The binder covered a patch of the archaeal large ribosomal subunit protein eL30 where a strand leads into a helix, next to a loop bearing lysine, proline, phenylalanine and serine. The starting design was a helical minibinder of 71 residues.

Target sequence: MDIDKAVSTAVKTGKVSFGSNSAVQNAQTGRAKLIILAANCPKEIRDDVEHYSKLSKLPVVTYKGSSLDLAAACGKPFSVSALSIREPGDSEILRITETDEPDESNGGNE

Starting binder sequence: SEAARVARMLAVGEYLKDQSEEEIRAIAADQSKAQLRPLRRARELVEADGTKKRILAGLDIYIEILEERAQ

All structures and binding outcomes here came from computation, and none was measured. Each candidate was made from the best design so far, called the reference, and ranked against it.

## Candidate 1: D30I

D30I was predicted to impair binding. In the reference, Asp30 on the binder's second helix lay against target Gly19 and Asn21 and hydrogen-bonded to the latter. The mutant could not be placed reliably on the target. Isoleucine's side chain cannot form hydrogen bonds and probably suited this polar spot poorly. The starting design remained the reference.

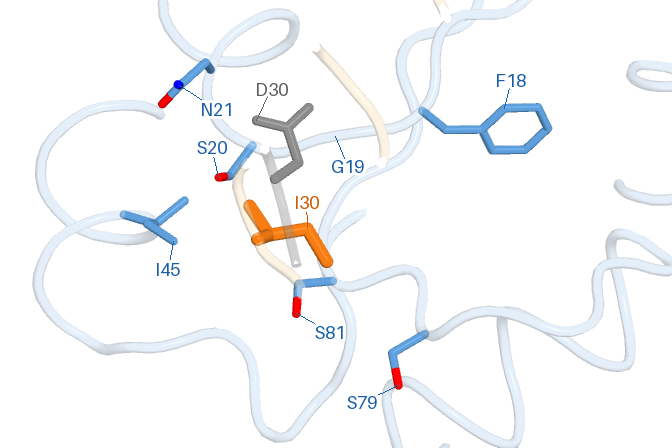
D30I near target Gly19, Ser20 and Asn21, with the old side chain in gray, the new one in orange and target residues in blue. Each close-up shows one of several predicted models, with close polar atoms joined by dashes; only those that persist from model to model count as bonds in the text.

## Candidate 2: V12L

With V12L, predicted affinity was essentially unchanged. Val12, on the binder's first helix, rested against target Pro77, and leucine did the same. Either aliphatic side chain apparently served to cover the proline ring, and the mutation was not kept.

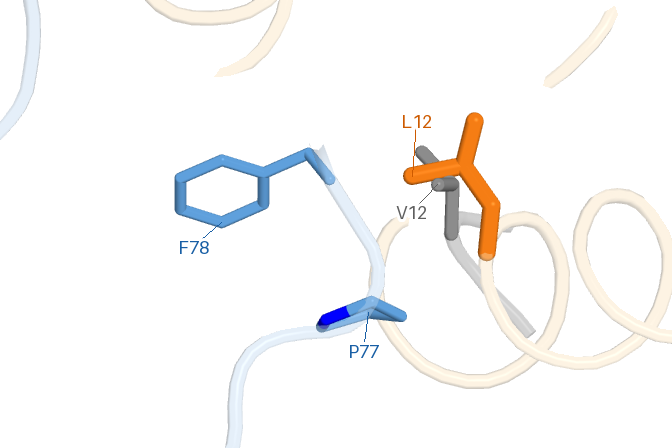
V12L beside target Pro77 and Phe78.

## Candidate 3: R8M and A11V

Together, R8M and A11V left predicted affinity about level. In the binder's first helix, Arg8 had touched target Leu68, while Ala11 only grazed target Pro77. Both new side chains settled against Pro77. Binder Tyr15 lost its contact with that proline, and binder Gln31 gained one with target Phe78. The packing seemed to have been redistributed without net benefit, and neither mutation was carried forward.

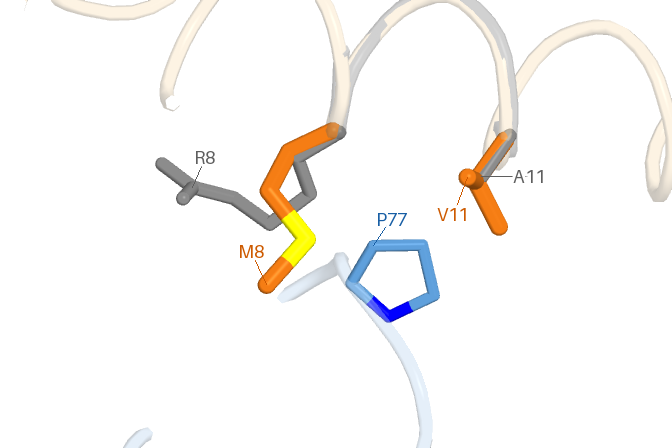
R8M and A11V near target Pro77, with the old binder laid onto the new pose.

## Candidate 4: Y62R

Predicted affinity fell with Y62R. Tyr62, on the binder's fourth helix, had only brushed target Phe78, yet the mutant had no dependable docked arrangement. So marginal a contact hardly explained the result, although the ring may have supported the binder's own packing. Tyrosine was retained.

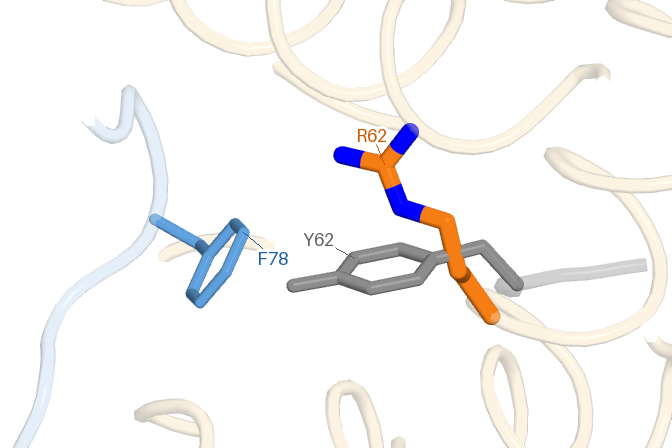
Y62R and target Phe78.

## Candidate 5: R8Y and D30L

The pair R8Y and D30L was predicted to impair binding severely. Binder Arg8 had contacted target Leu68, and binder Asp30 had hydrogen-bonded to target Asn21; where their replacements sat was uncertain. A hydrophobic residue at position 30 had already fared poorly in candidate 1, but the two mutations' effects could not be separated here. Both were discarded.

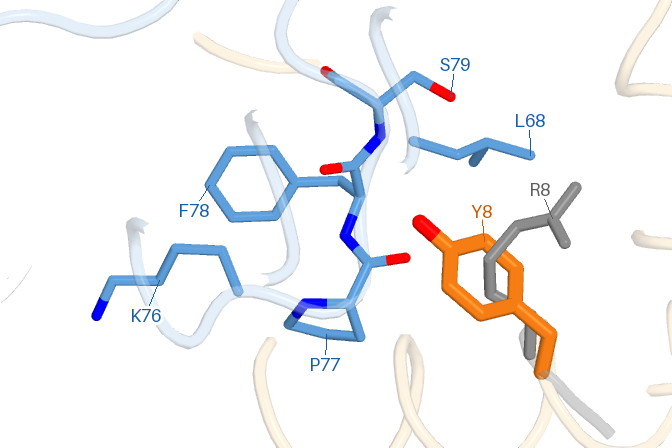
R8Y near target Leu68, Lys76 and Pro77, with the variant laid onto the earlier design's pose.

## Candidate 6: R8L and Q31R

Combining R8L with Q31R sharply lowered predicted affinity. In the reference, binder Arg8 met target Leu68, and Gln31, in the loop after the binder's second helix, hydrogen-bonded to the backbone of target Ser79. No trustworthy complex emerged for the mutant. The longer arginine may have been unable to reproduce that bond, though R8L could also have contributed. The reference stood.

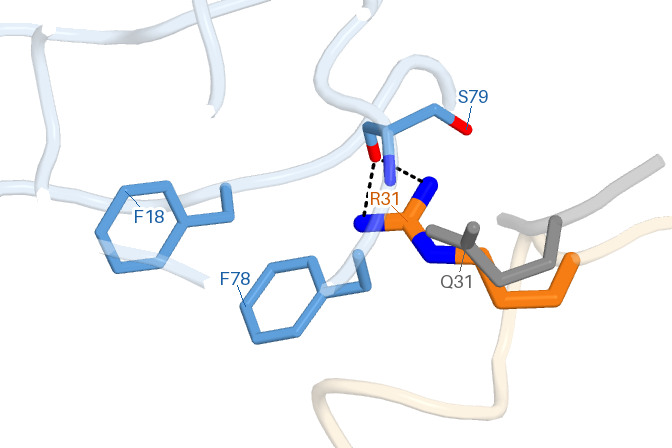
Q31R beside target Phe18, Phe78 and Ser79.

## Candidate 7: R8K and V12R

Predicted affinity fell steeply when R8K was paired with V12R. The original binder residues had contacted target Leu68 and Pro77, respectively, and the mutant's placement was unresolved. Lysine preserved the charge at position 8, whereas arginine brought a long, charged chain to a small nonpolar contact. The latter was chemically the more disruptive change, but neither was tested alone, and neither was kept.

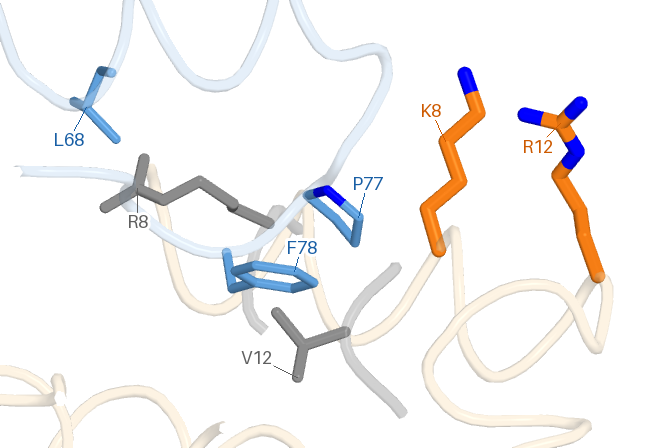
R8K and V12R near target Leu68, Pro77 and Phe78, with the variant laid onto the earlier design's pose.

## Candidate 8: Y15H and I27K

Y15H with I27K was predicted to impair binding greatly. Binder Tyr15 had spread across target Lys76, Pro77 and Phe78, and Ile27, on the binder's second helix, had also met Phe78. The mutant yielded no reliable binding geometry. A smaller, more polar ring and a new charge probably covered this largely nonpolar surface less well, with the share of each unknown. The reference was unchanged.

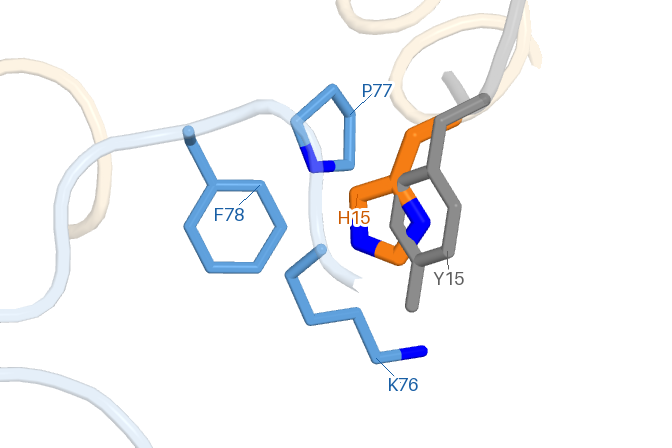
Y15H against target Lys76, Pro77 and Phe78.

## Candidate 9: A26D

A26D was predicted to improve binding greatly. Ala26, on the binder's second helix, had made no consistent target contact. Aspartate nestled against target Gly19, Asn21 and Ser22, hydrogen-bonding to the backbone of Asn21 and Ser22 and to the Ser22 side chain. These two residues lie in the first turn of a target helix, where free backbone NH groups and a partial positive charge suit a carboxylate. Capping of this helix probably explained the gain.

The binder also shifted. Its Ala11, Tyr15 and Gln31 gained contacts with target Pro77, Phe18 and Phe78, respectively, while its Tyr15 left target Pro77 and its Asp30 left target Gly19. This candidate became the reference.

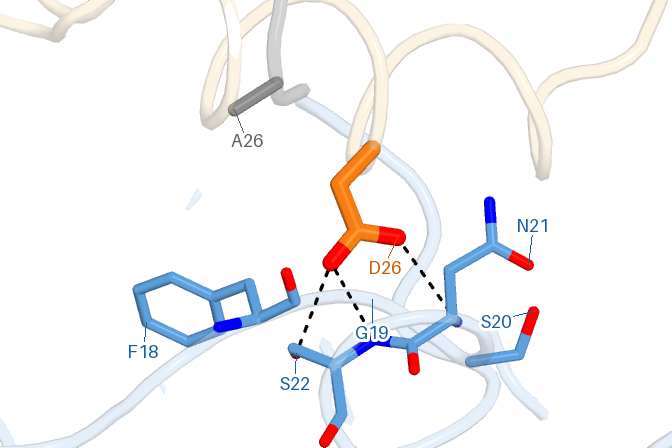
A26D beside target Gly19, Ser20, Asn21 and Ser22.

## Candidate 10: D26E

D26E caused a large fall in predicted affinity. Where binder Asp26 had hydrogen-bonded to target Asn21 and Ser22, glutamate held no lasting contact. Several neighbouring contacts reverted too: binder Tyr15 returned from target Phe18 to Pro77, binder Asp30 regained target Gly19, and binder Gln31 lost target Phe78. Because the charge was the same, the extra methylene group most likely put the carboxylate out of register with the helix end. Asp26 stayed.

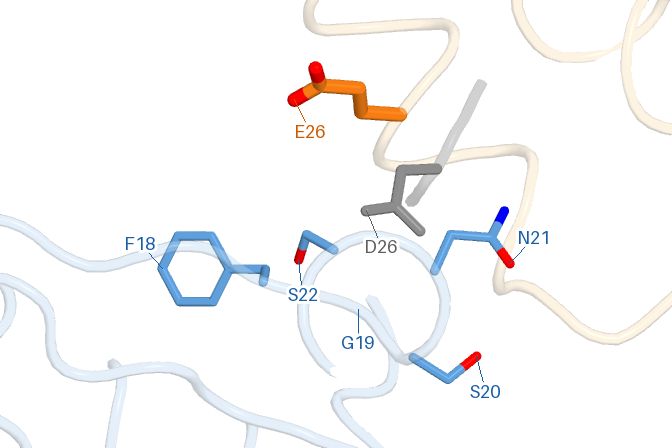
D26E beside target Gly19, Ser20, Asn21 and Ser22.

## Candidate 11: Q31F

With Q31F, predicted affinity dropped far below that of the reference. Binder Gln31 had leaned on target Phe78 and Ser79 while hydrogen-bonding to the Ser79 backbone, and the mutant could not be docked with confidence. Phenylalanine has no polar group for that bond, and its ring may have been too bulky. The mutation was rejected.

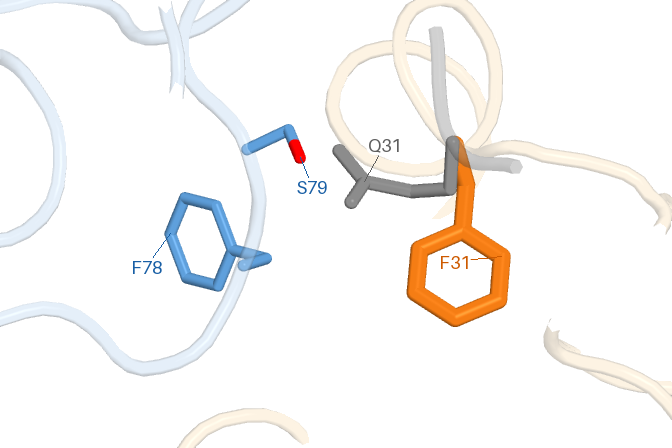
Q31F next to target Phe78 and Ser79.

## Candidate 12: R8W

R8W was predicted to impair binding substantially. In the current reference, binder Arg8 lay against target Pro77, and tryptophan touched the same residue. The contacts therefore did not explain the loss, although a broad, rigid ring might fit less easily than a flexible chain. Arginine was kept.

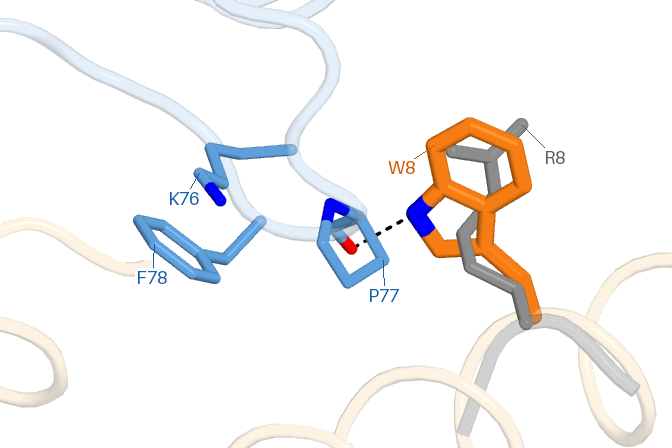
R8W near target Lys76, Pro77 and Phe78.

## Candidate 13: K33P

Predicted affinity rose with K33P. Neither lysine nor proline at this position, in the binder's third helix, made persistent contact with the target, so any explanation was indirect. Proline is often well accommodated near the start of a helix and may have stiffened the backbone close to binder Gln31. The candidate became the reference, carrying A26D and K33P.

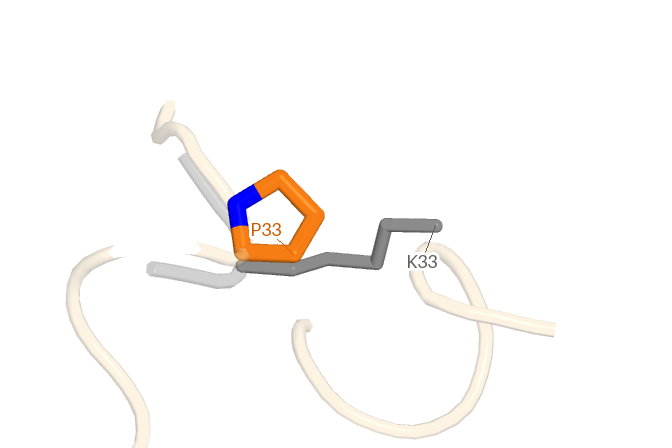
K33P on the binder, with no target residue close enough to be drawn.

## Candidate 14: A29G and R69K

A29G and R69K together were predicted to improve binding. Ala29, on the binder's second helix, had just skimmed target Asn21, and glycine made no stable contact. Position 69, on the binder's fourth helix, did not engage the target steadily as either arginine or lysine. The contacts offered no reason for the gain, and neither mutation could be credited alone. Both passed into the new reference.

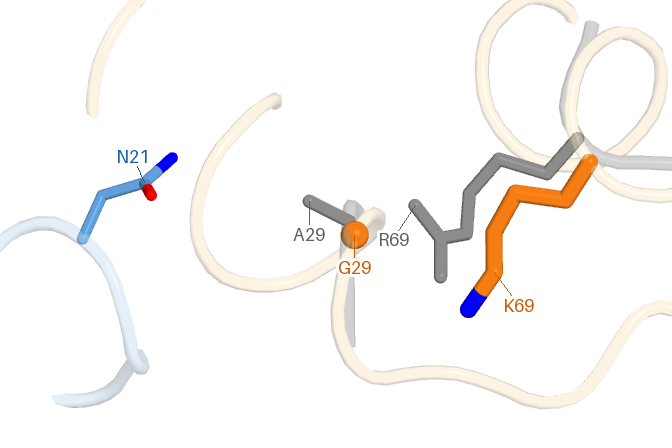
A29G and R69K, shown with target Asn21.

## Candidate 15: Y15K

Y15K lowered predicted affinity. Binder Tyr15 had packed against target Phe18, Lys76 and Phe78. Lysine instead touched target Pro77 and brought its positive charge close to that of Lys76, while binder Arg8 lost its Pro77 contact. Lost aromatic packing and charge repulsion were both plausible causes. The reference kept its tyrosine.

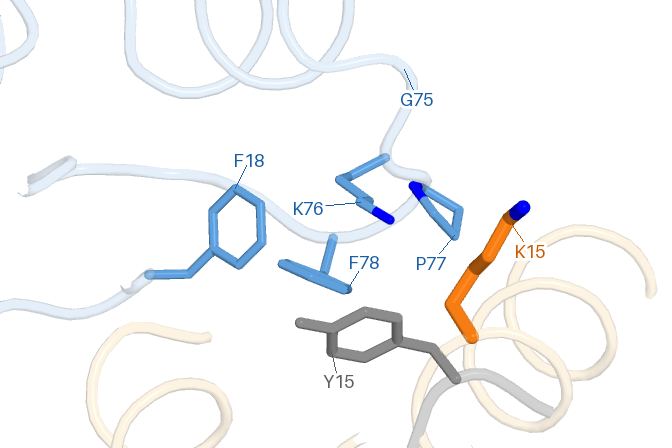
Y15K among target Phe18, Lys76, Pro77 and Phe78.

## Candidate 16: D30N and Q31W

When D30N was combined with Q31W, predicted affinity fell sharply. By this stage, binder Asp30 hydrogen-bonded to both the backbone and side chain of target Ser20 and touched Ser81, while binder Gln31 still held target Phe78 and Ser79. The mutant's position on the target was too uncertain to interpret. Asparagine removed a charge, and tryptophan put a large ring where phenylalanine had already fared poorly, so either could have contributed. Neither was adopted.

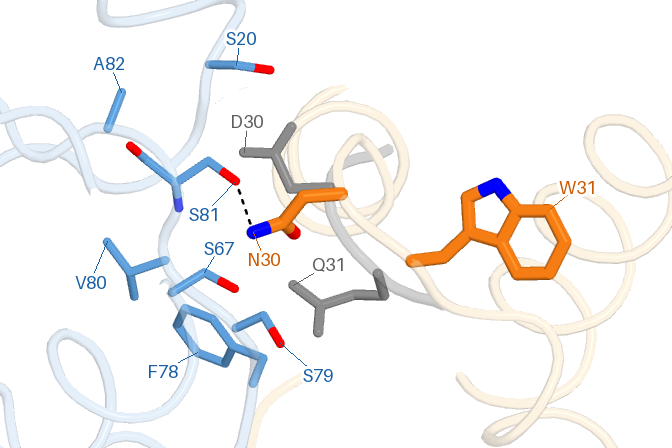
D30N and Q31W near target Ser20, Phe78, Ser79 and Ser81.

## The final design and the target's preferences

Candidate 14 was the best design overall, differing from the start by A26D, A29G, K33P and R69K. Its interface was modelled with confidence, and its predicted affinity was far above that of the starting design.

Final binder sequence: SEAARVARMLAVGEYLKDQSEEEIRDIAGDQSPAQLRPLRRARELVEADGTKKRILAGLDIYIEILEEKAQ

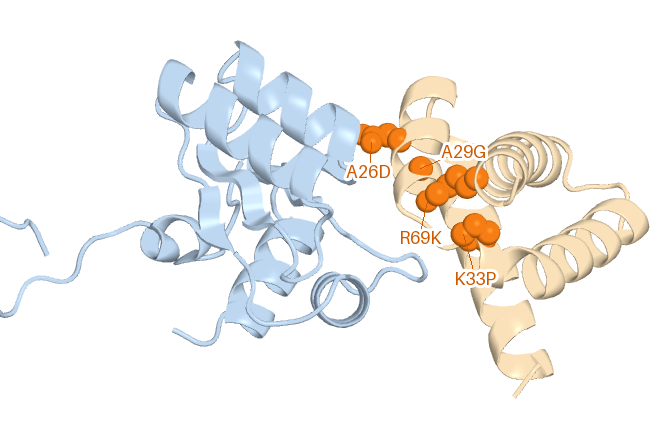
The whole final complex, with the target in pale blue, the binder in pale orange and the side chains that differ from the start as orange spheres.

The predictions favored a binder that paired precise polar contacts with nonpolar packing. On the polar side, they favored aspartate at binder position 26, which in the final model hydrogen-bonded to the backbone of target Ser20, Asn21 and Ser22 and to the Ser22 hydroxyl. Binder Asp30 added bonds to target Ser20, and binder Gln31 reached the backbone of target Ser79.

On the nonpolar side, the favored arrangement placed the binder's aromatic Tyr15 and aliphatic Ile27 against target Phe18 and Phe78. Target Pro77 was covered by the binder's flexible Arg8, small Ala11 and aliphatic Val12, where leucine had also been tolerated. Outside the steady contacts, binder Pro33 and the pair Gly29 and Lys69 were favored for reasons that remained unclear.

Among single changes to the binder, the predictions argued against glutamate at 26, isoleucine at 30, phenylalanine at 31, tryptophan at 8, arginine at 62 and lysine at 15, next to target Lys76. Positive charges at binder positions 12 and 27 also appeared best avoided, although that evidence came only from paired mutations.